# Side-chain preferences at an antibody interface with a DUF1330 protein

The site on this DUF1330 domain-containing protein from Actinomycetes posed a mixed chemical problem. Its helices and strands placed hydrophobic side chains among acidic and basic ones, so a binder had to cover nonpolar surface without stranding charges away from water. All structures and outcomes here were computed, and remain plausible but untested predictions.

Target sequence: MTVRLCALLWPHDGKDTELRRYEDAVLPLLTEHGGTLVARETVTRTSPDDPLEIHVLEFRDQAGLDGYLTDPRRLALEDDRVRAIARSQVLRLRA

Starting antibody Fv: VH: QVQLVQSGSELKKPGASVKVSCKASEYNLTDFLMNWVKQAPGQGFEWMGWIYELFNSRTYAQGFTGRFVFSLDTSVSTAYLQISSLKAEDTATYYCANRPKPALFYWGQGTTVTVSS VL: DVVMTQTPPSLPVNPGEPASISCRSSQSLLLSDGISYLHWYLQKPGQSPQLLIYKASDRASGVPDRFSGSGSGTDFTLKISWVEAEDVGVYFCSQGINYYITFGGGTKLEIK

Backbone model:
């Protein structure tokens, strides 16, 4: 069962570059888990309520998503994520 | 400093239900994996699964896919393990453990559930 | 599932002596970043587990330097350069390279 997600990401103040660097490091792991980065968009922010980045991710199945979320290489970068990303929101999309 | 504080020990009869709580201090539980681990008396550890609320994702280990439910109440920063239709074999200490890194860095103090007639 | 085999199951040691605990995994824990994702925990009597070593050789905060981890791939060792009374407890290795976590059977360290 295909899993589709939309992730919305807000950086900490002044941490736009760090957010992009973190995502650049973890997004390549998707393919090892049957995942695909369908879209990666940078938002023209007009208020602090706007995210910086929007990602559309697709996984072949739930096991792929679970593997990505728990990939030790991704988890090893958790301090970087916490320092860079102030808020995250994830929406499940229709397949 | 992250602390995970669990609810007190429970004495239950077979067929009853129990809900173990795990309150996290100073953290937004939605942004991290919360694991549950079982330790039967005198035994090692058995990973039960995890919940990752940000991704609305829950995984249960084999053997824990029926009577076991993980949930979160983010308004009080508390994770829950519910076990229904309790059996004698459910007698164990149950730990919540936060995995903000590759290892389980933060553990609750454990909640002992005793199931006896 | 990745099976973790731990030896010995019991390890009586005199205070001041070294101790060594072995952990072997049924699959390599070495990932493409060159890191082996093997972790060690200590459960002291009546307590919850505490992390000692993660990623094979990194000491967790507050862990004395007499504890060291080594190994790569499938074979790992936890060493205590000299055992103190406070080191009594059960030592567990674990891995989580996939979505699930498995633990070794434990090594009970006792003072002779």
């Amino acid at each position: 069962m295909t899993v589709r997600l939309c992730a919305l990401l807000w950086p900490h103040d002044g941490k736009d570059t760090e957010l992009r660097r973190y995502e650049d490091a973890v997004l390549p792991l998707l393919t090892e888990h049957g995942g695909t980065l369908v879209a990666r968009e940078t938002v023209t922010r007009t208020s602090p309520d706007d995210p910086l980045e929007i990602h559309v991710l697709e996984f072949r199945d739930q096991a792929g998503l679970d593997g990505y979320l728990t990939d030790p290489r991704r988890l090893a970068l958790e301090d970087d994520r916490v320092r860079a990303i102030a808020r995250s929101q994830v929406l499940r999309l229709r397949a | 400093q992250v602390q995970l504080v669990q609810s007190g020990s429970e004495l239950k009869k077979p067929g009853a239900s129990v809900k173990v709580s795990c309150k996290a201090s100073e953290y937004n539980l939605t942004d991290f994996l919360m694991n549950w681990v079982k330790q039967a008396p005198g035994q090692g550890f058995e990973w039960m699964g995890w919940i990752y609320e940000l991704f609305n994702s829950r995984t249960y280990a084999q053997g824990f896919t029926g009577r076991f439910v993980f949930s979160l109440d983010t308004s009080v920063s508390t994770a829950y393990l519910q076990i229904s239709s309790l059996k004698a074999e459910d007698t164990a200490t149950y730990y919540c453990a936060n995995r903000p890194k590759p290892a389980l860095f933060y553990w609750g103090q454990g909640t002992t559930v005793t199931v006896s007639s | 599932d990745v099976v973790m085999t731990q030896t010995p199951p019991s390890l009586p040691v005199n205070p001041g002596e070294p101790a060594s605990i072995s952990c072997r995994s049924s699959q390599s824990l070495l990932l493409s970043d060159g890191i082996s994702y093997l972790h060690w925990y200590l459960q002291k009597p009546g307590q919850s587990p505490q992390l000692l070593i993660y990623k094979a050789s990194d000491r967790a905060s507050g862990v004395p330097d007499r504890f060291s981890g080594s190994g790569s791939g499938t074979d790992f060792t936890l060493k205590i350069s000299w055992v103190e009374a406070e080191d009594v407890g059960v030592y567990f290795c674990s891995q989580g390279i996939n979505y699930y976590i498995t633990f070794g059977g434990g090594t009970k360290l006792e003072i002779k």

Binder residues carry the prefix HC (heavy chain) or LC (light chain) and are numbered sequentially along each chain, not by an antibody scheme. Unprefixed residues belong to the target. Each design was built on and compared with the baseline, the best design up to that point.

## CDR-H2, CDR-H3 and the light-chain loops

With HC F55Y and LC Y37W, predicted recognition of the target continued essentially unaltered. In CDR-H2, the tyrosine kept the phenylalanine's contacts with L5, L69 and V90, reached L65 and added a hydrogen bond to R74. In CDR-L1, tryptophan retained P72 and R73 and extended to A76. The extra contacts brought no net benefit, and the starting design remained the baseline.

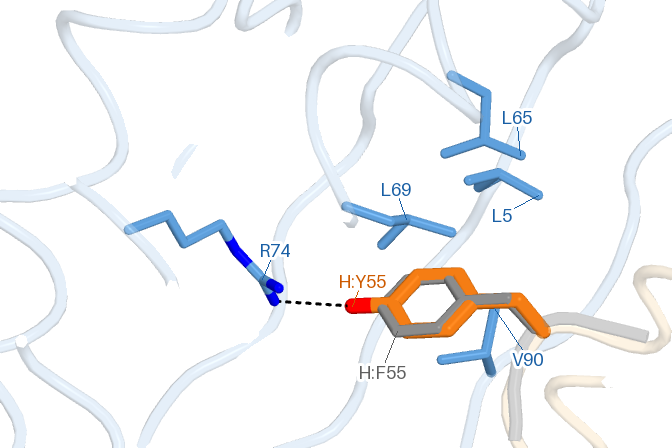
HC F55Y is shown with target L5, L65, L69, R74 and V90, with the old side chain gray, the new one orange and target residues blue. Each close-up shows one of several predicted models, with close polar atoms joined by dashes; only those that persist from model to model count as bonds in the text.

The design carrying LC Y37F and LC I97L had a predicted affinity far below the baseline. Lacking the hydroxyl, LC F37 kept P72 but lost R73, while leucine in CDR-L3 only grazed P72. LC S32 and LC D33 also lost R73, suggesting that the light chain's hold on this helical segment had loosened.

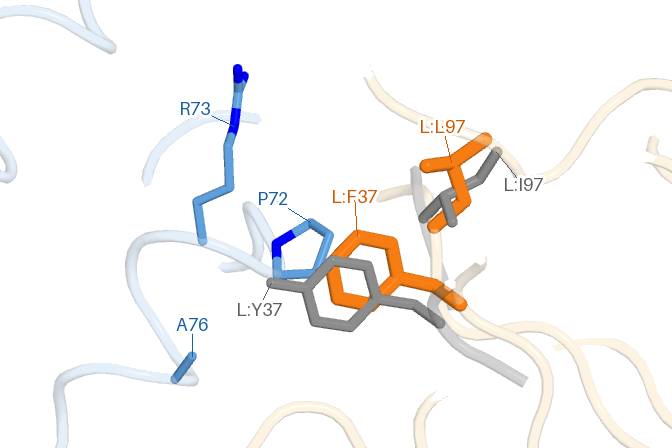
LC Y37F and LC I97L are shown with target P72, R73 and A76.

For HC K101W with LC D33M, modelled binding deteriorated sharply. The CDR-H3 lysine had formed a salt bridge with D79, and the CDR-L1 aspartate had rested against R73. Both mutations removed a charge complementary to the target, a plausible cost, but the complex could not be placed reliably enough to show new contacts.

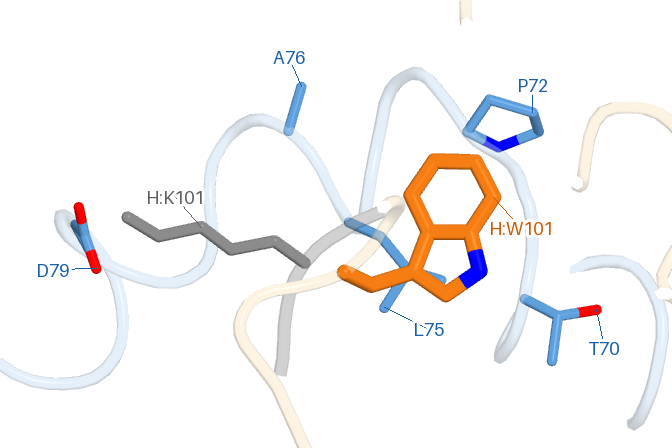
HC K101W is shown with target T70, P72, L75, A76 and D79.

Combining HC S57F and HC P100L gave a large predicted impairment. The CDR-H2 serine had hydrogen-bonded to Q62 and D66, whereas phenylalanine merely lay against Q62 and L65, probably a poor exchange beside polar groups. The CDR-H3 leucine, like the proline before it, scarcely reached L75 and E78.

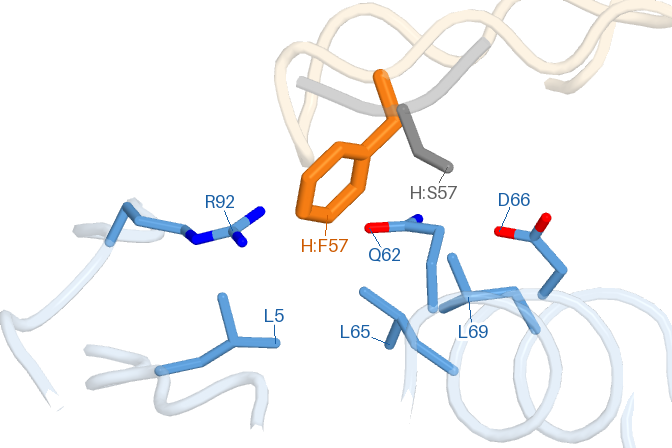
HC S57F is shown with target L5, Q62, L65, D66, L69 and R92.

## The target strands and the helix at P72

Computed affinity after HC L54A and LC I97L stood far below the baseline. HC L54 had covered strand residues S88, Q89 and V90, but alanine was too short to do more than brush V90. LC L97 again made little contact with P72, and HC F32 lost E78 and V82. Reduced nonpolar burial was a likely cause, though neither mutation was isolated.

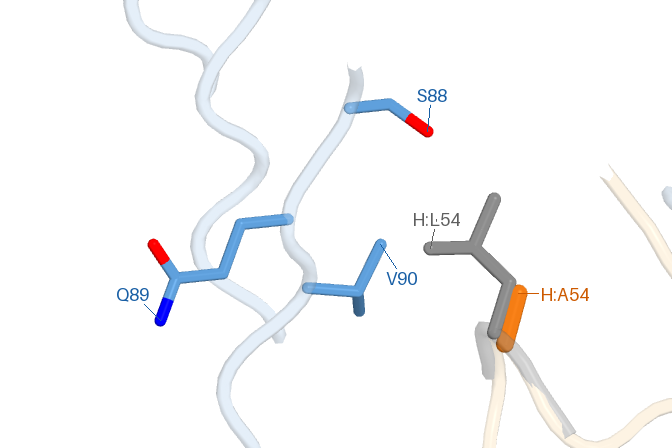
HC L54A is shown with target S88, Q89 and V90.

With LC L31I and LC S32G included, the binder was expected to track the baseline closely. Isoleucine preserved the leucine's contacts with P72 and R73. Glycine gave up the serine's hydrogen bond to R73, and LC Y37 also lost that arginine, so these particular interactions appeared dispensable here. The pair was not retained.

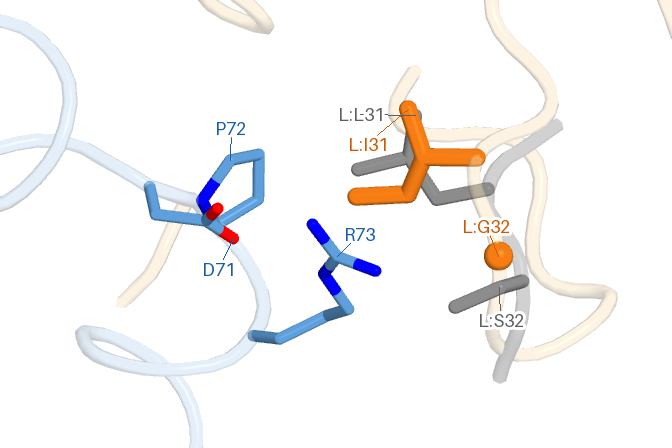
LC L31I and LC S32G are shown with target D71, P72 and R73.

When HC Y52D and LC I97L were made, predicted recognition deteriorated. The CDR-H2 tyrosine had rested on L69, whereas aspartate, short and charged, found no stable partner. LC L97 remained marginal at P72, and HC F32 lost V82. A new salt bridge from HC D31 to R81 did not compensate, nor did contacts from HC W50 to L69 and HC F55 to L65.

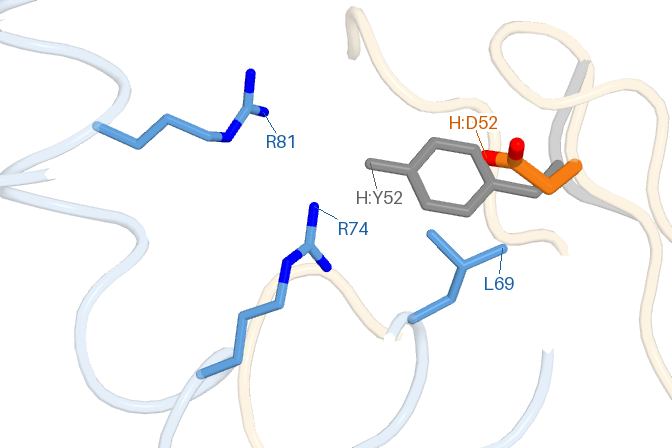
HC Y52D is shown with target L69, R74 and R81.

The LC Y37L and LC I97P variant fell far below the baseline in modelled affinity. Leucine kept P72 but not R73, and proline contacted L75 in place of P72. LC Y99 gained G67, but LC D33 lost R73, HC L33 lost T70 and HC P102 lost A76. Changes in both chains suggested a disturbed fit along the helical surface.

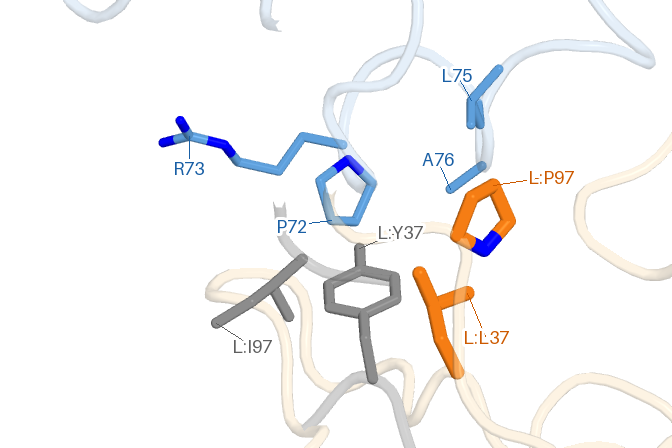
LC Y37L and LC I97P are shown with target P72, R73, L75 and A76.

## CDR-L1 and the adjoining loops

For HC R99H with LC Y37D, predicted binding dropped steeply. The CDR-H3 arginine had lain against L75, and the tyrosine against P72 and R73. An aspartate would offer little surface to a proline ring, but no dependable binding geometry emerged to test that explanation.

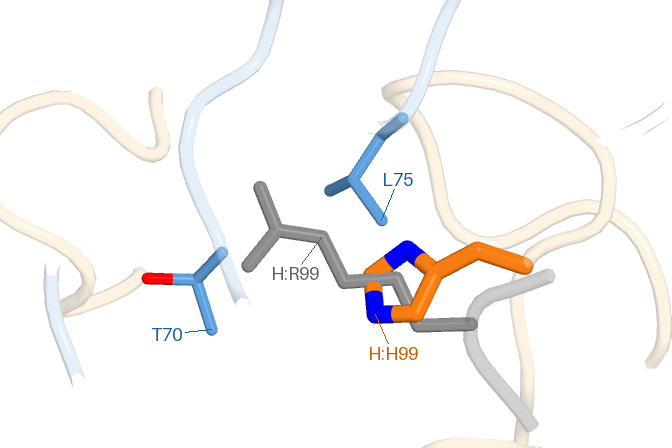
HC R99H is shown with target T70 and L75.

Pairing HC S57G with LC Y37F produced a severe predicted impairment. Each mutation removed a hydroxyl, including the one that had bonded to Q62 and D66, and the binder's placement became uncertain. Both mutations fell at positions changed in earlier unfavorable designs, so their contributions could not be separated.

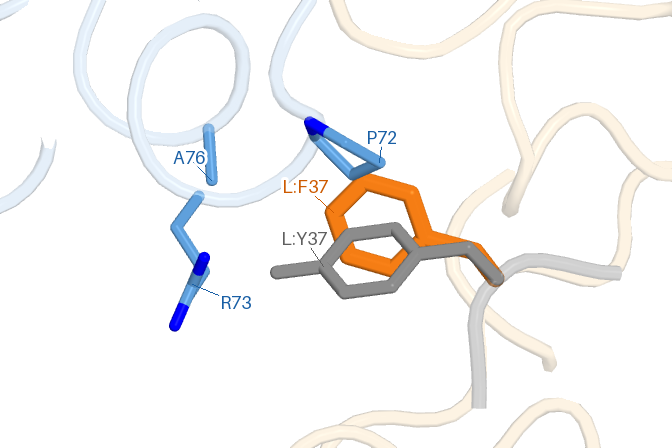
LC Y37F is shown with target P72, R73 and A76.

Predicted affinity after HC F55Y and LC Y99V stood above the baseline. HC Y55 again added a hydrogen bond to R74 while keeping L5, L69, V90 and the backbone bond to R92. In CDR-L3, valine contacted D66 as tyrosine had. The new bond plausibly helped, but it had also formed alongside LC Y37W without net gain, so the credit belonged to the pair. This design became the baseline.

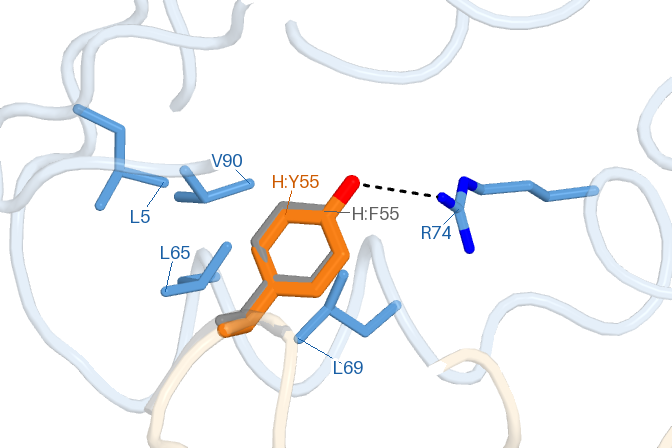
HC F55Y is shown with target L5, L65, L69, R74 and V90.

Carrying HC Y55F and LC L31G, the binder was expected to underperform the new baseline. The reversion removed the hydrogen bond to R74. Glycine abandoned the leucine's contacts with P72 and R73, which isoleucine had preserved, and LC Y37 lost R73. Either mutation could have accounted for the decline.

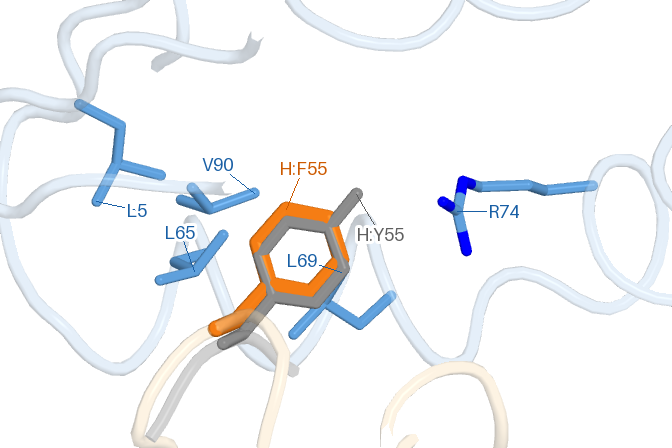
HC Y55F is shown with target L5, L65, L69, R74 and V90.

## CDR-H3 and CDR-L3

When HC R99T and LC N98S were introduced, modelled recognition stayed about the same. Threonine largely gave up the arginine's contact with L75, and serine, like asparagine, sat at the fringe of T70. The arginine therefore seemed nonessential, which pointed to LC Y37D or a histidine-specific problem in the earlier HC R99H design. The baseline was kept.

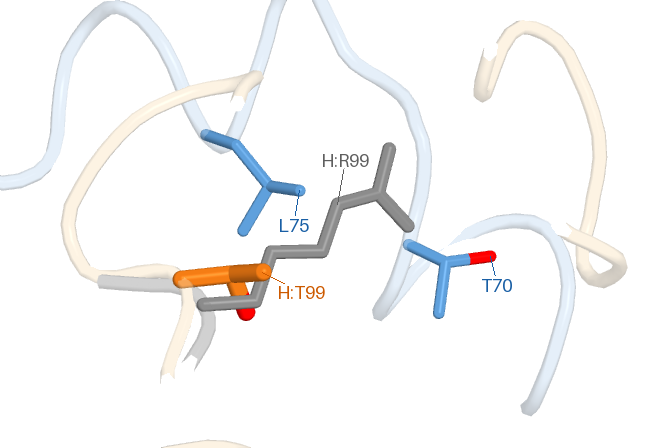
HC R99T is shown with target T70 and L75.

The design with HC P102A and LC V99Y roughly matched the baseline in predicted affinity. Alanine kept P72 but lost the proline's contacts with L75 and A76, while the restored tyrosine lay off D66 and only skimmed T70. A new hydrogen bond between the backbones of HC K101 and L75 may have offset these losses. Neither mutation was carried forward.

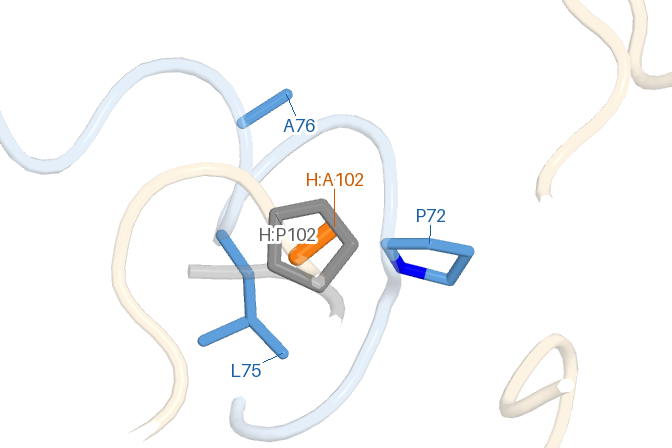
HC P102A is shown with target P72, L75 and A76.

For HC P100S with LC N98G, computed binding improved over the baseline. Proline had hardly engaged L75 or E78, whereas serine hydrogen-bonded to E78, something the earlier leucine side chain could not do. Neighboring HC K101 gained a backbone hydrogen bond with L75 and closer contact with D79. LC G98 remained peripheral to T70. The contacts pointed to the serine, although it was not tested alone, and both mutations were retained.

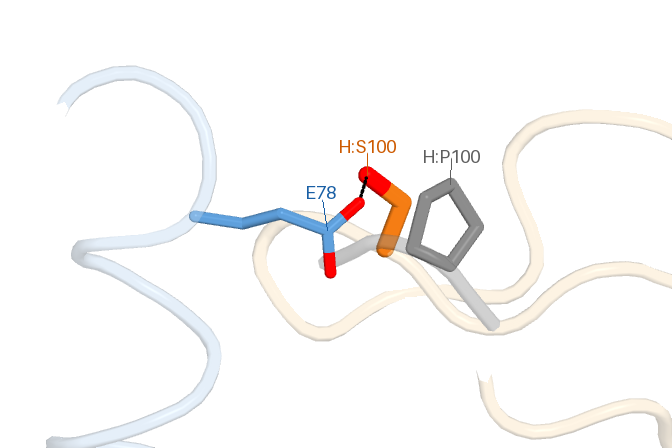
HC P100S is shown with target E78.

## Requirements of the site

The best design combined HC F55Y, HC P100S, LC N98G and LC Y99V. It was predicted to bind far better than the starting antibody, with a confidently modelled interface.

Final sequence: VH: QVQLVQSGSELKKPGASVKVSCKASEYNLTDFLMNWVKQAPGQGFEWMGWIYELYNSRTYAQGFTGRFVFSLDTSVSTAYLQISSLKAEDTATYYCANRSKPALFYWGQGTTVTVSS VL: DVVMTQTPPSLPVNPGEPASISCRSSQSLLLSDGISYLHWYLQKPGQSPQLLIYKASDRASGVPDRFSGSGSGTDFTLKISWVEAEDVGVYFCSQGIGVYITFGGGTKLEIK

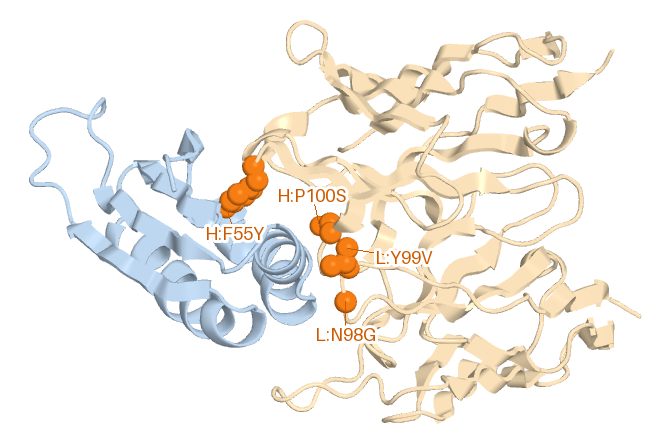
The whole final complex is shown with the target pale blue, the binder pale orange and side chains that differ from the start as orange spheres.

Because mutations came in pairs, the preferences at individual positions were inferences. In CDR-H2, the predictions favored substantial hydrophobic side chains: HC Y52 against L69, HC L54 across S88 to V90, and HC Y55 over L5, L69 and V90 with its hydroxyl reaching R74. Polar partners suited the charged and polar target residues. HC S57 bonded to Q62 and, in the final model, R92, while HC T59 served D66, HC S100 served E78 and HC K101 paired with D79.

Around P72 and R73, the predictions favored a branched aliphatic residue at LC 31 and tyrosine or tryptophan at LC 37, with LC D33 and LC I97 left in place. LC 32, LC 98, LC 99, HC 99 and HC 102 each tolerated a smaller residue. The models argued against truncating hydrophobic contacts, replacing HC Y52 or LC Y37 with an acid, and removing the hydroxyl of HC S57 or the charges facing D79 and R73.